User: What surface does this minibinder cover on its target, a DUF1631 domain-containing protein from Xanthomonadaceae?

Target: MMTAPSPMGSPGRDPAQLQRAHDVALPAFGQAFAAVLARFDDVLFDRAGTAGASQLLFLDGMRELRRRRGDIAAAFNAHLERAWAALVLGLPLSAEATLSGQAEDGLSLVPEQVLESRLAVRNFASVMLRDFKPVLGRLDRRLGFIAGGLDLDADLDPVSPEHLGAAIHEGFADCELAPEVRLALIKLCERDLHAVIGKIYEKLDEHLVAAGVMPQMGASRRPAPPAARAGPPGQCAGHPAGGTARAAHGRRPGCGR

Starting binder: MARARRPGQTPEEEAREFYFEMLLLLRRRGFIPPDTTDEEIARRVERLLEEWRRYARRRGRRR

Co-folded model of the target and the binder:
């Protein structure tokens, strides 16, 4: 086979599709997060009005967030861009490794407020994973397909709620916020991002369908015969049901970058 | 509604003005009794500043 660079029998990266998918989703998540940040003054102000002994913490939180708002938005976006860039390279980033800090700061003691923040963003992710389960399942498969046949899950998919939670955690990481204030802000993110996140997921999925990425995906799949695919996990087609190999492959032109 | 720190203003001066403005707004919104005087508000601001100094010292950070 001296002339055909990408035989149709194997998945390959599609950089153009990955770039278009990026442009649908990542700016929208950034704008949604920025809109929530724009509301923090009103929310923290109201909380300070009823906080009693905690009033200082909420007022000081308002000052801190006013000062750091640009940095918070930038750190949120930077995490999602890192996760997306890793997907493009075929080495998707683990949300859990980022959130646990094992890749970046595994030698430091973990302050109590960091532990509480991690728990709160995990709860955020759990709520979104539950509520958007069908579209998230389709997105994992479609994005994995154009990324070179990768087996994505909530930990590895850059647009997953776990990565959104990690991005929120990273956004506030350098802020001097009392634990009570930090928790309140993460709860605000959960409440106010919920509907817009779902809309972004549906828009991204519709875009991928319109672009011909696995356009016919059933609501459920028969279990894969185990003998045909008994290899260890980690292969891009190792999912149950060998579904990617049996799905109609869209164009996979030379996308392995 | 918070304000940016003015040129030459120390972090403590900025905090005092911010807390005073916020407590006046809380009074206007009904979270503090409307007959609370500006002098009482100023006294509450000074107590908040004492808490702020203790909190800022514990964090080991200066602005």
């Amino acid at each position: 086979m001296m002339t055909a660079p990408s035989p149709m029998g194997s998945p390959g990266r599609d950089p153009a599709q990955l770039q278009r998918a990026h442009d649908v989703a990542l700016p929208a998540f950034g704008q949604a997060f920025a809109a929530v940040l724009a509301r923090f003054d009103d929310v923290l102000f109201d909380r300070a009005g009823t906080a009693g002994a905690s009033q200082l913490l909420f007022l000081d939180g308002m000052r801190e967030l006013r000062r750091r708002r640009g940095d918070i938005a930038a750190a949120f976006n930077a995490h999602l861009e890192r996760a997306w860039a890793a997907l493009v390279l075929g080495l998707p980033l683990s949300a859990e490794a980022t959130l646990s800090g094992q890749a970046e700061d595994g030698l430091s003691l973990v302050p109590e407020q960091v532990l509480e923040s991690r728990l709160a963003v995990r709860n955020f992710a759990s709520v979104m994973l539950r509520d958007f389960k069908p579209v998230l399942g389709r997105l994992d498969r479609r994005l994995g397909f154009i990324a070179g046949g990768l087996d994505l899950d909530a930990d590895l998919d850059p647009v997953s709620p776990e990565h959104l939670g990690a991005a929120i955690h990273e956004g506030f990481a350098d802020c001097e916020l009392a634990p009570e204030v930090r928790l309140a802000l993460i709860k605000l993110c959960e409440r106010d991002l919920h509907a817009v996140i779902g809309k972004i997921y549906e828009k991204l999925d519709e875009h991928l369908v319109a672009a011909g990425v696995m356009p016919q995906m059933g609501a459920s799949r028969r279990p894969a015969p185990p003998a045909a695919r008994a290899g260890p996990p980690g292969q891009c087609a190792g999912h149950p049901a060998g579904g990617t190999a049996r799905a109609a492959h869209g164009r996979r032109p030379g996308c392995g970058r | 509604m918070a304000r940016a720190r003015r040129p030459g203003q120390t972090p403590e001066e900025e905090a005092r003005e911010f807390y005073f403005e916020m407590l006046l707004l809380l009074r206007r919104r009904g979270f503090i009794p409307p007959d609370t005087t500006d002098e009482e508000i100023a006294r509450r601001v000074e107590r908040l500043l004492e808490e702020w100094r203790r909190y800022a010292r514990r964090r080991g950070r200066r602005r």

Reply: Its two helices cover a largely helical patch, where target F45, G49, L56, L57, L59 and M62 form a nonpolar surface bordered by charged D60, R63 and E176. Every structure and change in binding described here is computed rather than measured. Each mutant is compared with the reference, the best design so far.

User: True or false: M to W at position 1, A to E at 15 and R to Y at 63 together weaken binding.

Reply: True, predicted binding is far weaker. In the reference, binder M1 and A15 only graze the target, while the binder's terminal R63 forms a salt bridge with target E176. Tyrosine cannot supply that charge, but the mutant has no reliable pose, and any of the replacements could be responsible.

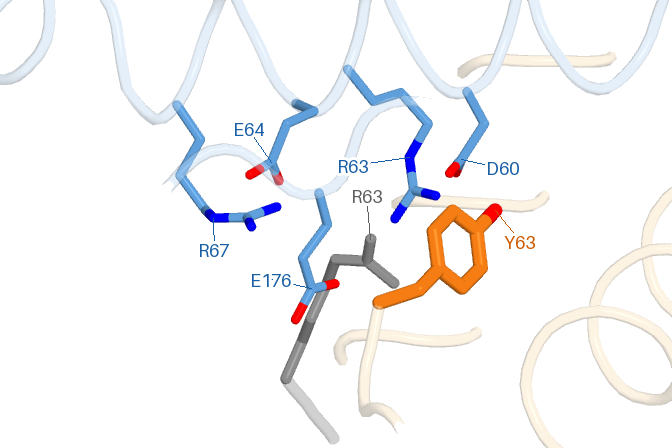
R to Y at binder position 63 is overlaid on the reference pose, old side chain gray and new orange, with target D60, R63, R67 and E176 in blue. The close-ups each come from a single predicted structure, whose polar contacts are dashed; only those that persist from model to model count as bonds in the text.

User: Does E to V at position 51 give better affinity than the reference has?

Reply: No, predicted affinity is much poorer. Binder E51, in the second helix, rests against target L56. Valine is shorter and less suited to helices, which may matter, but the mutant cannot be placed with confidence, and this contact hardly explains so large a loss.

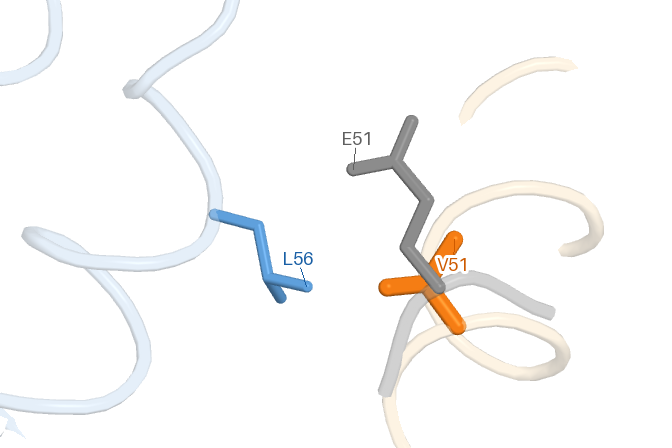
E to V at binder position 51 is shown beside target L56.

User: Does M to R at position 22, with R to K at 29, improve complementarity at the interface?

Reply: No, modelled binding worsens greatly. Both original residues lie in the binder's first helix and touch target F45, with M22 also reaching target L59. No dependable pose emerges. Putting a charge against that nonpolar surface is a plausible cause, though the replacements are not separated.

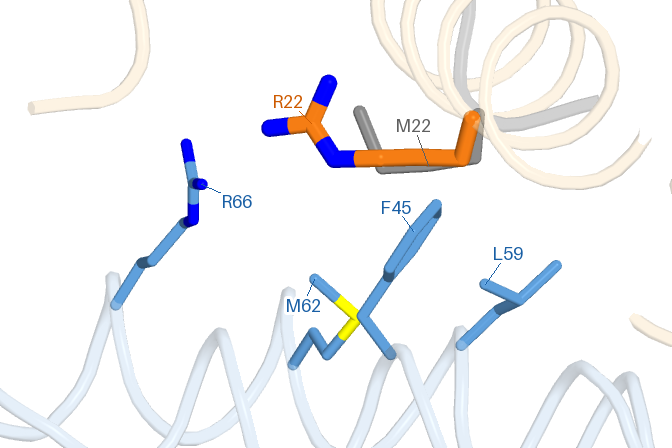
M to R at binder position 22 appears with target F45, L59, M62 and R66.

User: Is E to M at position 14, with L to K at 26, deleterious to binding?

Reply: Yes, it is predicted to be severely deleterious. Binder E14 pairs with target R63, and binder L26 covers target F45 and G49. The mutant's placement is uncertain, but removing a salt bridge and charging a hydrophobic contact could both be costly.

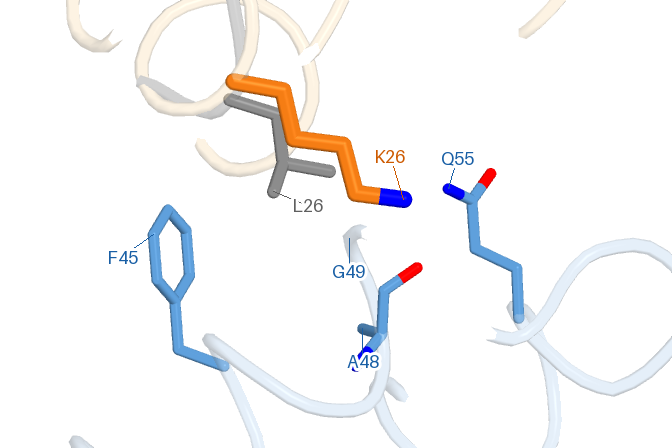
L to K at binder position 26 is overlaid on the reference pose near target F45, A48, G49 and Q55.

User: Is binding worse or better with F to Q at position 18 and R to K at 59?

Reply: Far worse, by prediction, with no trustworthy pose. Binder F18 lies against target L59, M62 and R63, while binder R59 bridges to target D60 and E176. Glutamine gives up the aromatic face, and lysine keeps the charge but offers fewer hydrogen bonds. Either might contribute.

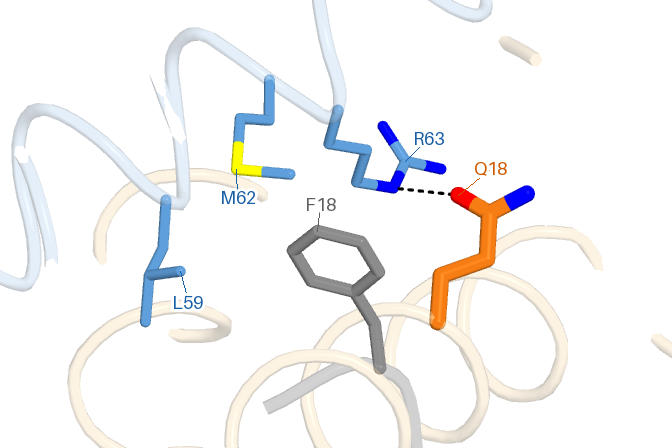
F to Q at binder position 18 is drawn with target L59, M62 and R63.

User: Does L to M at position 26 improve binding, or is it a liability?

Reply: It improves predicted binding, and this mutant becomes the reference. Binder M26 keeps leucine's contacts with target F45 and G49 and adds A48. A longer, flexible nonpolar chain probably follows this shallow surface better. Nearby, binder F31 gains contact with target F45 as binder R29 loses it.

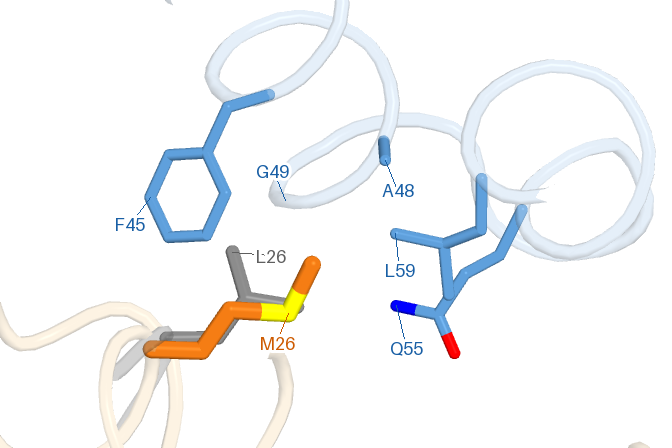
L to M at binder position 26 appears among target F45, A48, G49, Q55 and L59.

User: True or false: M to L at position 22, with Y to F at 55, makes a weaker binder.

Reply: True, it is expected to be much weaker. Binder M22 fits against target F45, L59 and M62, while binder Y55 touches target L57 and hydrogen bonds to the backbone of target A178. Leucine's branching or the missing hydroxyl could matter, but there is no reliable pose to inspect.

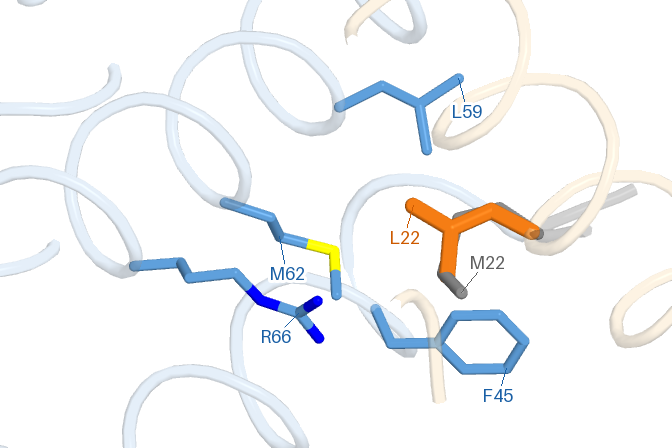
M to L at binder position 22 is shown with target F45, L59, M62 and R66.

User: Do M to I at position 22, M to W at 26 and L to M at 48 give better affinity than the reference has?

Reply: No, computed affinity is far poorer. The reference's M22 and M26 share target F45, and its L48 meets target L56. The new contacts are uncertain. Since all three replacements remain hydrophobic, shape seems to matter too, though none can be singled out.

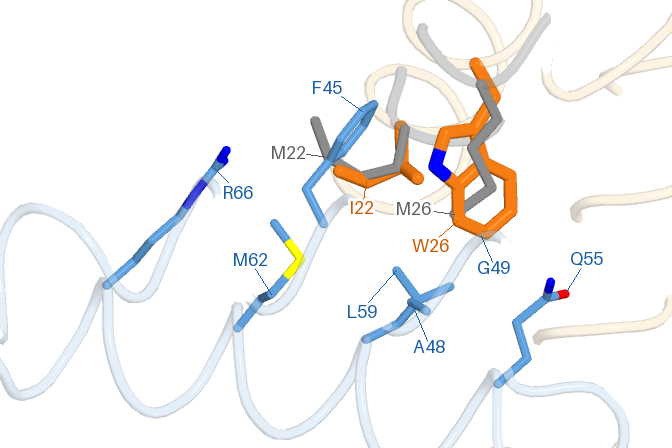
M to W at binder position 26 and M to I at 22 appear with target F45, A48, G49, L59 and M62.

User: Does Y to D at position 19, with W to I at 52, improve complementarity?

Reply: No, predicted binding worsens sharply. Binder Y19 spans target L56, L59 and R63, whereas D19 only brushes L59. Binder I52 touches target L56 and D60 but lacks tryptophan's hydrogen bond to D60. Binder E14 also loses its salt bridge. A short acid probably suits these leucines poorly, although position 52 may share the blame.

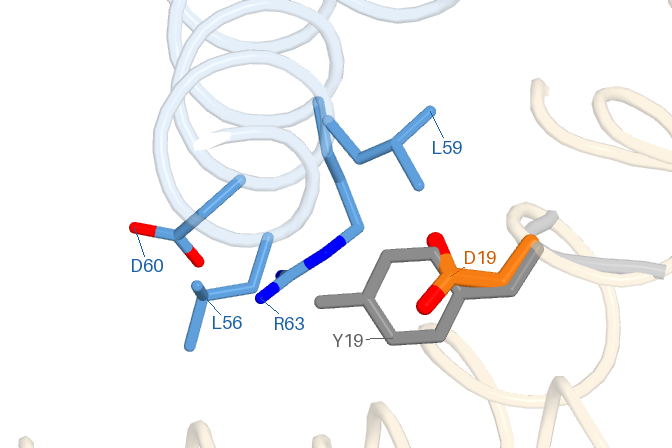
Y to D at binder position 19 is drawn beside target L56, L59, D60 and R63.

User: Is F to I at position 18 deleterious?

Reply: Yes, strongly so in the prediction. Binder F18 spreads across target L59, M62, R63 and R66, and with isoleucine no convincing pose remains. This lone replacement suggests that the broad ring supplies packing that a smaller, branched chain cannot.

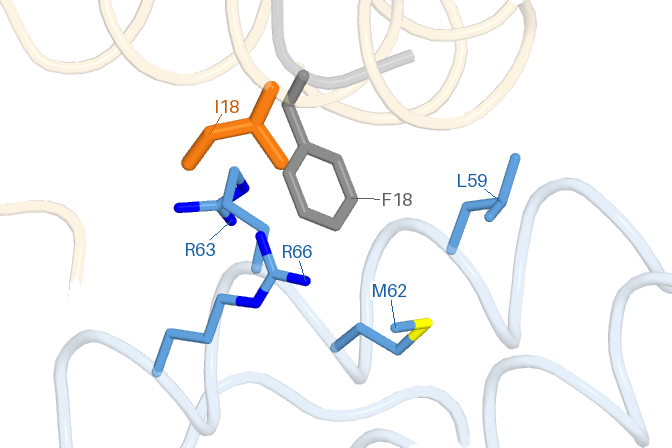
F to I at binder position 18 appears with target L59, M62, R63 and R66.

User: Is binding worse or better with A to R at position 2, M to V at 22 and F to H at 31?

Reply: Worse, as modelled. Binder R2 has less contact with target R66 than alanine does, V22 loses target M62, and loop residue H31 loses target D46 and T50. New contacts from binder R29 and L48 apparently fail to offset the thinner packing.

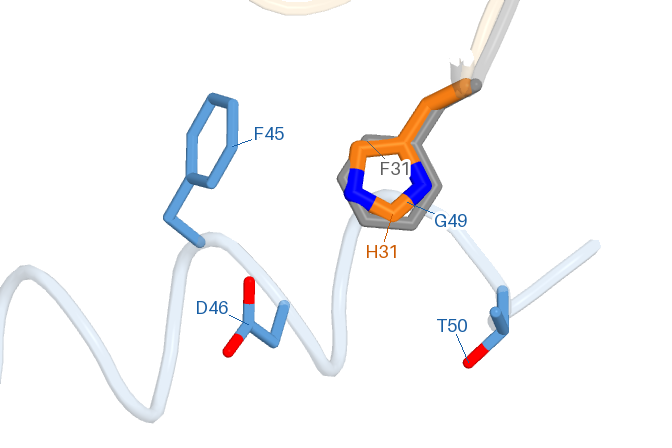
F to H at binder position 31 is shown against target F45, D46, G49 and T50.

User: Does Y to F at position 19, with F to Y at 31, improve binding, or is it a liability?

Reply: It improves computed binding, and both replacements enter the reference. Binder F19 still covers target L56, L59 and R63, so the hydroxyl there looks dispensable. Binder Y31 retains its ring's contacts and adds a hydrogen bond to target D46. Either replacement could account for the gain.

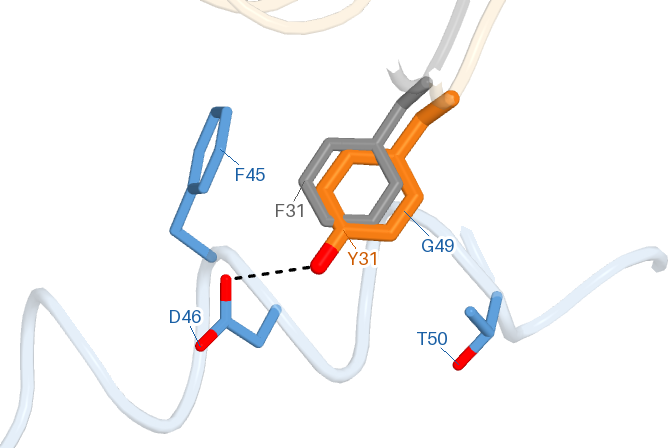
F to Y at binder position 31 is shown against target F45, D46, G49 and T50.

User: True or false: A to R at position 15, Y to F at 31 and Y to R at 55 together weaken binding.

Reply: False, predicted binding strengthens, making this the reference. Where binder A15 simply touches target R63, R15 also forms salt bridges with target D60 and E176, despite the like charge nearby. Binder F31 gives up the hydrogen bond to target D46, and R55 keeps target L57 but loses the bond to A178. Binder W52 and R59 lose their polar links to target D60. The new bridges plausibly outweigh these losses, but R15 is not tested alone.

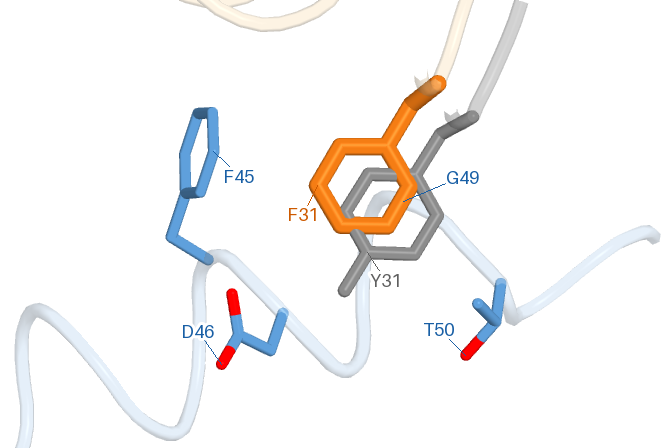
Y to F at binder position 31 is shown against target F45, D46, G49 and T50.

User: Do A to Y at position 2 and F to W at 19 give better affinity than the reference has?

Reply: No, expected affinity is poorer. Binder Y2 makes fuller contact with target R66, and W19 meets target L56, L59 and D60 just as phenylalanine does. The contacts do not explain the decline.

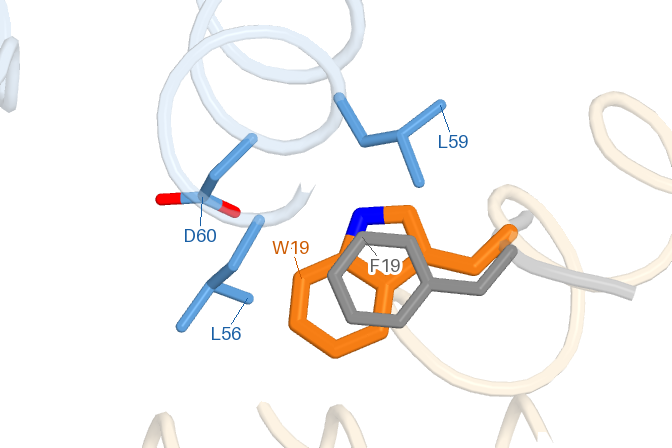
F to W at binder position 19 appears with target L56, L59 and D60.

User: Does F to V at position 19 improve complementarity?

Reply: No, modelled binding becomes far worse. Binder V19 keeps target L59 but loses L56 and D60, and binder R55 loses target L57. Valine is probably too short to fill the ring's place.

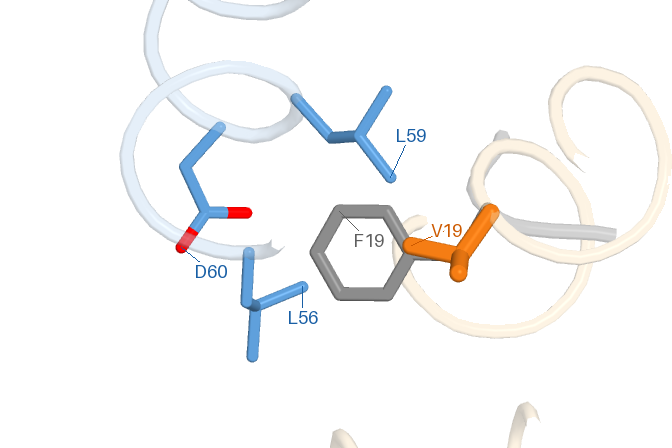
F to V at binder position 19 appears with target L56, L59 and D60.

User: Which design is best overall?

Reply: The current reference, predicted to bind far better than the start, with a confidently modelled interface. It carries A to R at position 15, Y to F at 19, L to M at 26 and Y to R at 55.

Its sequence is: MARARRPGQTPEEERREFFFEMLLLMRRRGFIPPDTTDEEIARRVERLLEEWRRRARRRGRRR

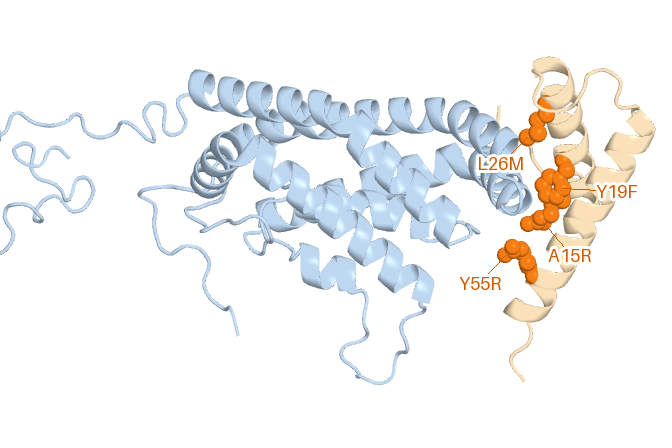
The whole complex shows the target in pale blue and the binder in pale orange, with side chains that differ from the start as orange spheres.

User: What does this target want from a binder?

Reply: The predictions favor a closely fitted nonpolar face on the first helix. That means phenylalanine at binder position 18 against target M62 and R63, another at 19 against target L56 and L59, and methionines at 22 and 26 around target F45. Methionine's advantage is isolated at 26, but only inferred from combined replacements at 22. Phenylalanine or tyrosine at binder position 31 covers target G49 and T50, while binder L48, E51 and W52 gather around target L56.

At the edge, they favor complementary charges, with binder E14 facing target R63 and binder R15 facing target D60 and E176. They disfavor isoleucine at 18 and valine at 19 or 51. Less directly, they argue against charges at 19, 22 or 26, branched chains at 22, and tryptophan at 19 or 26.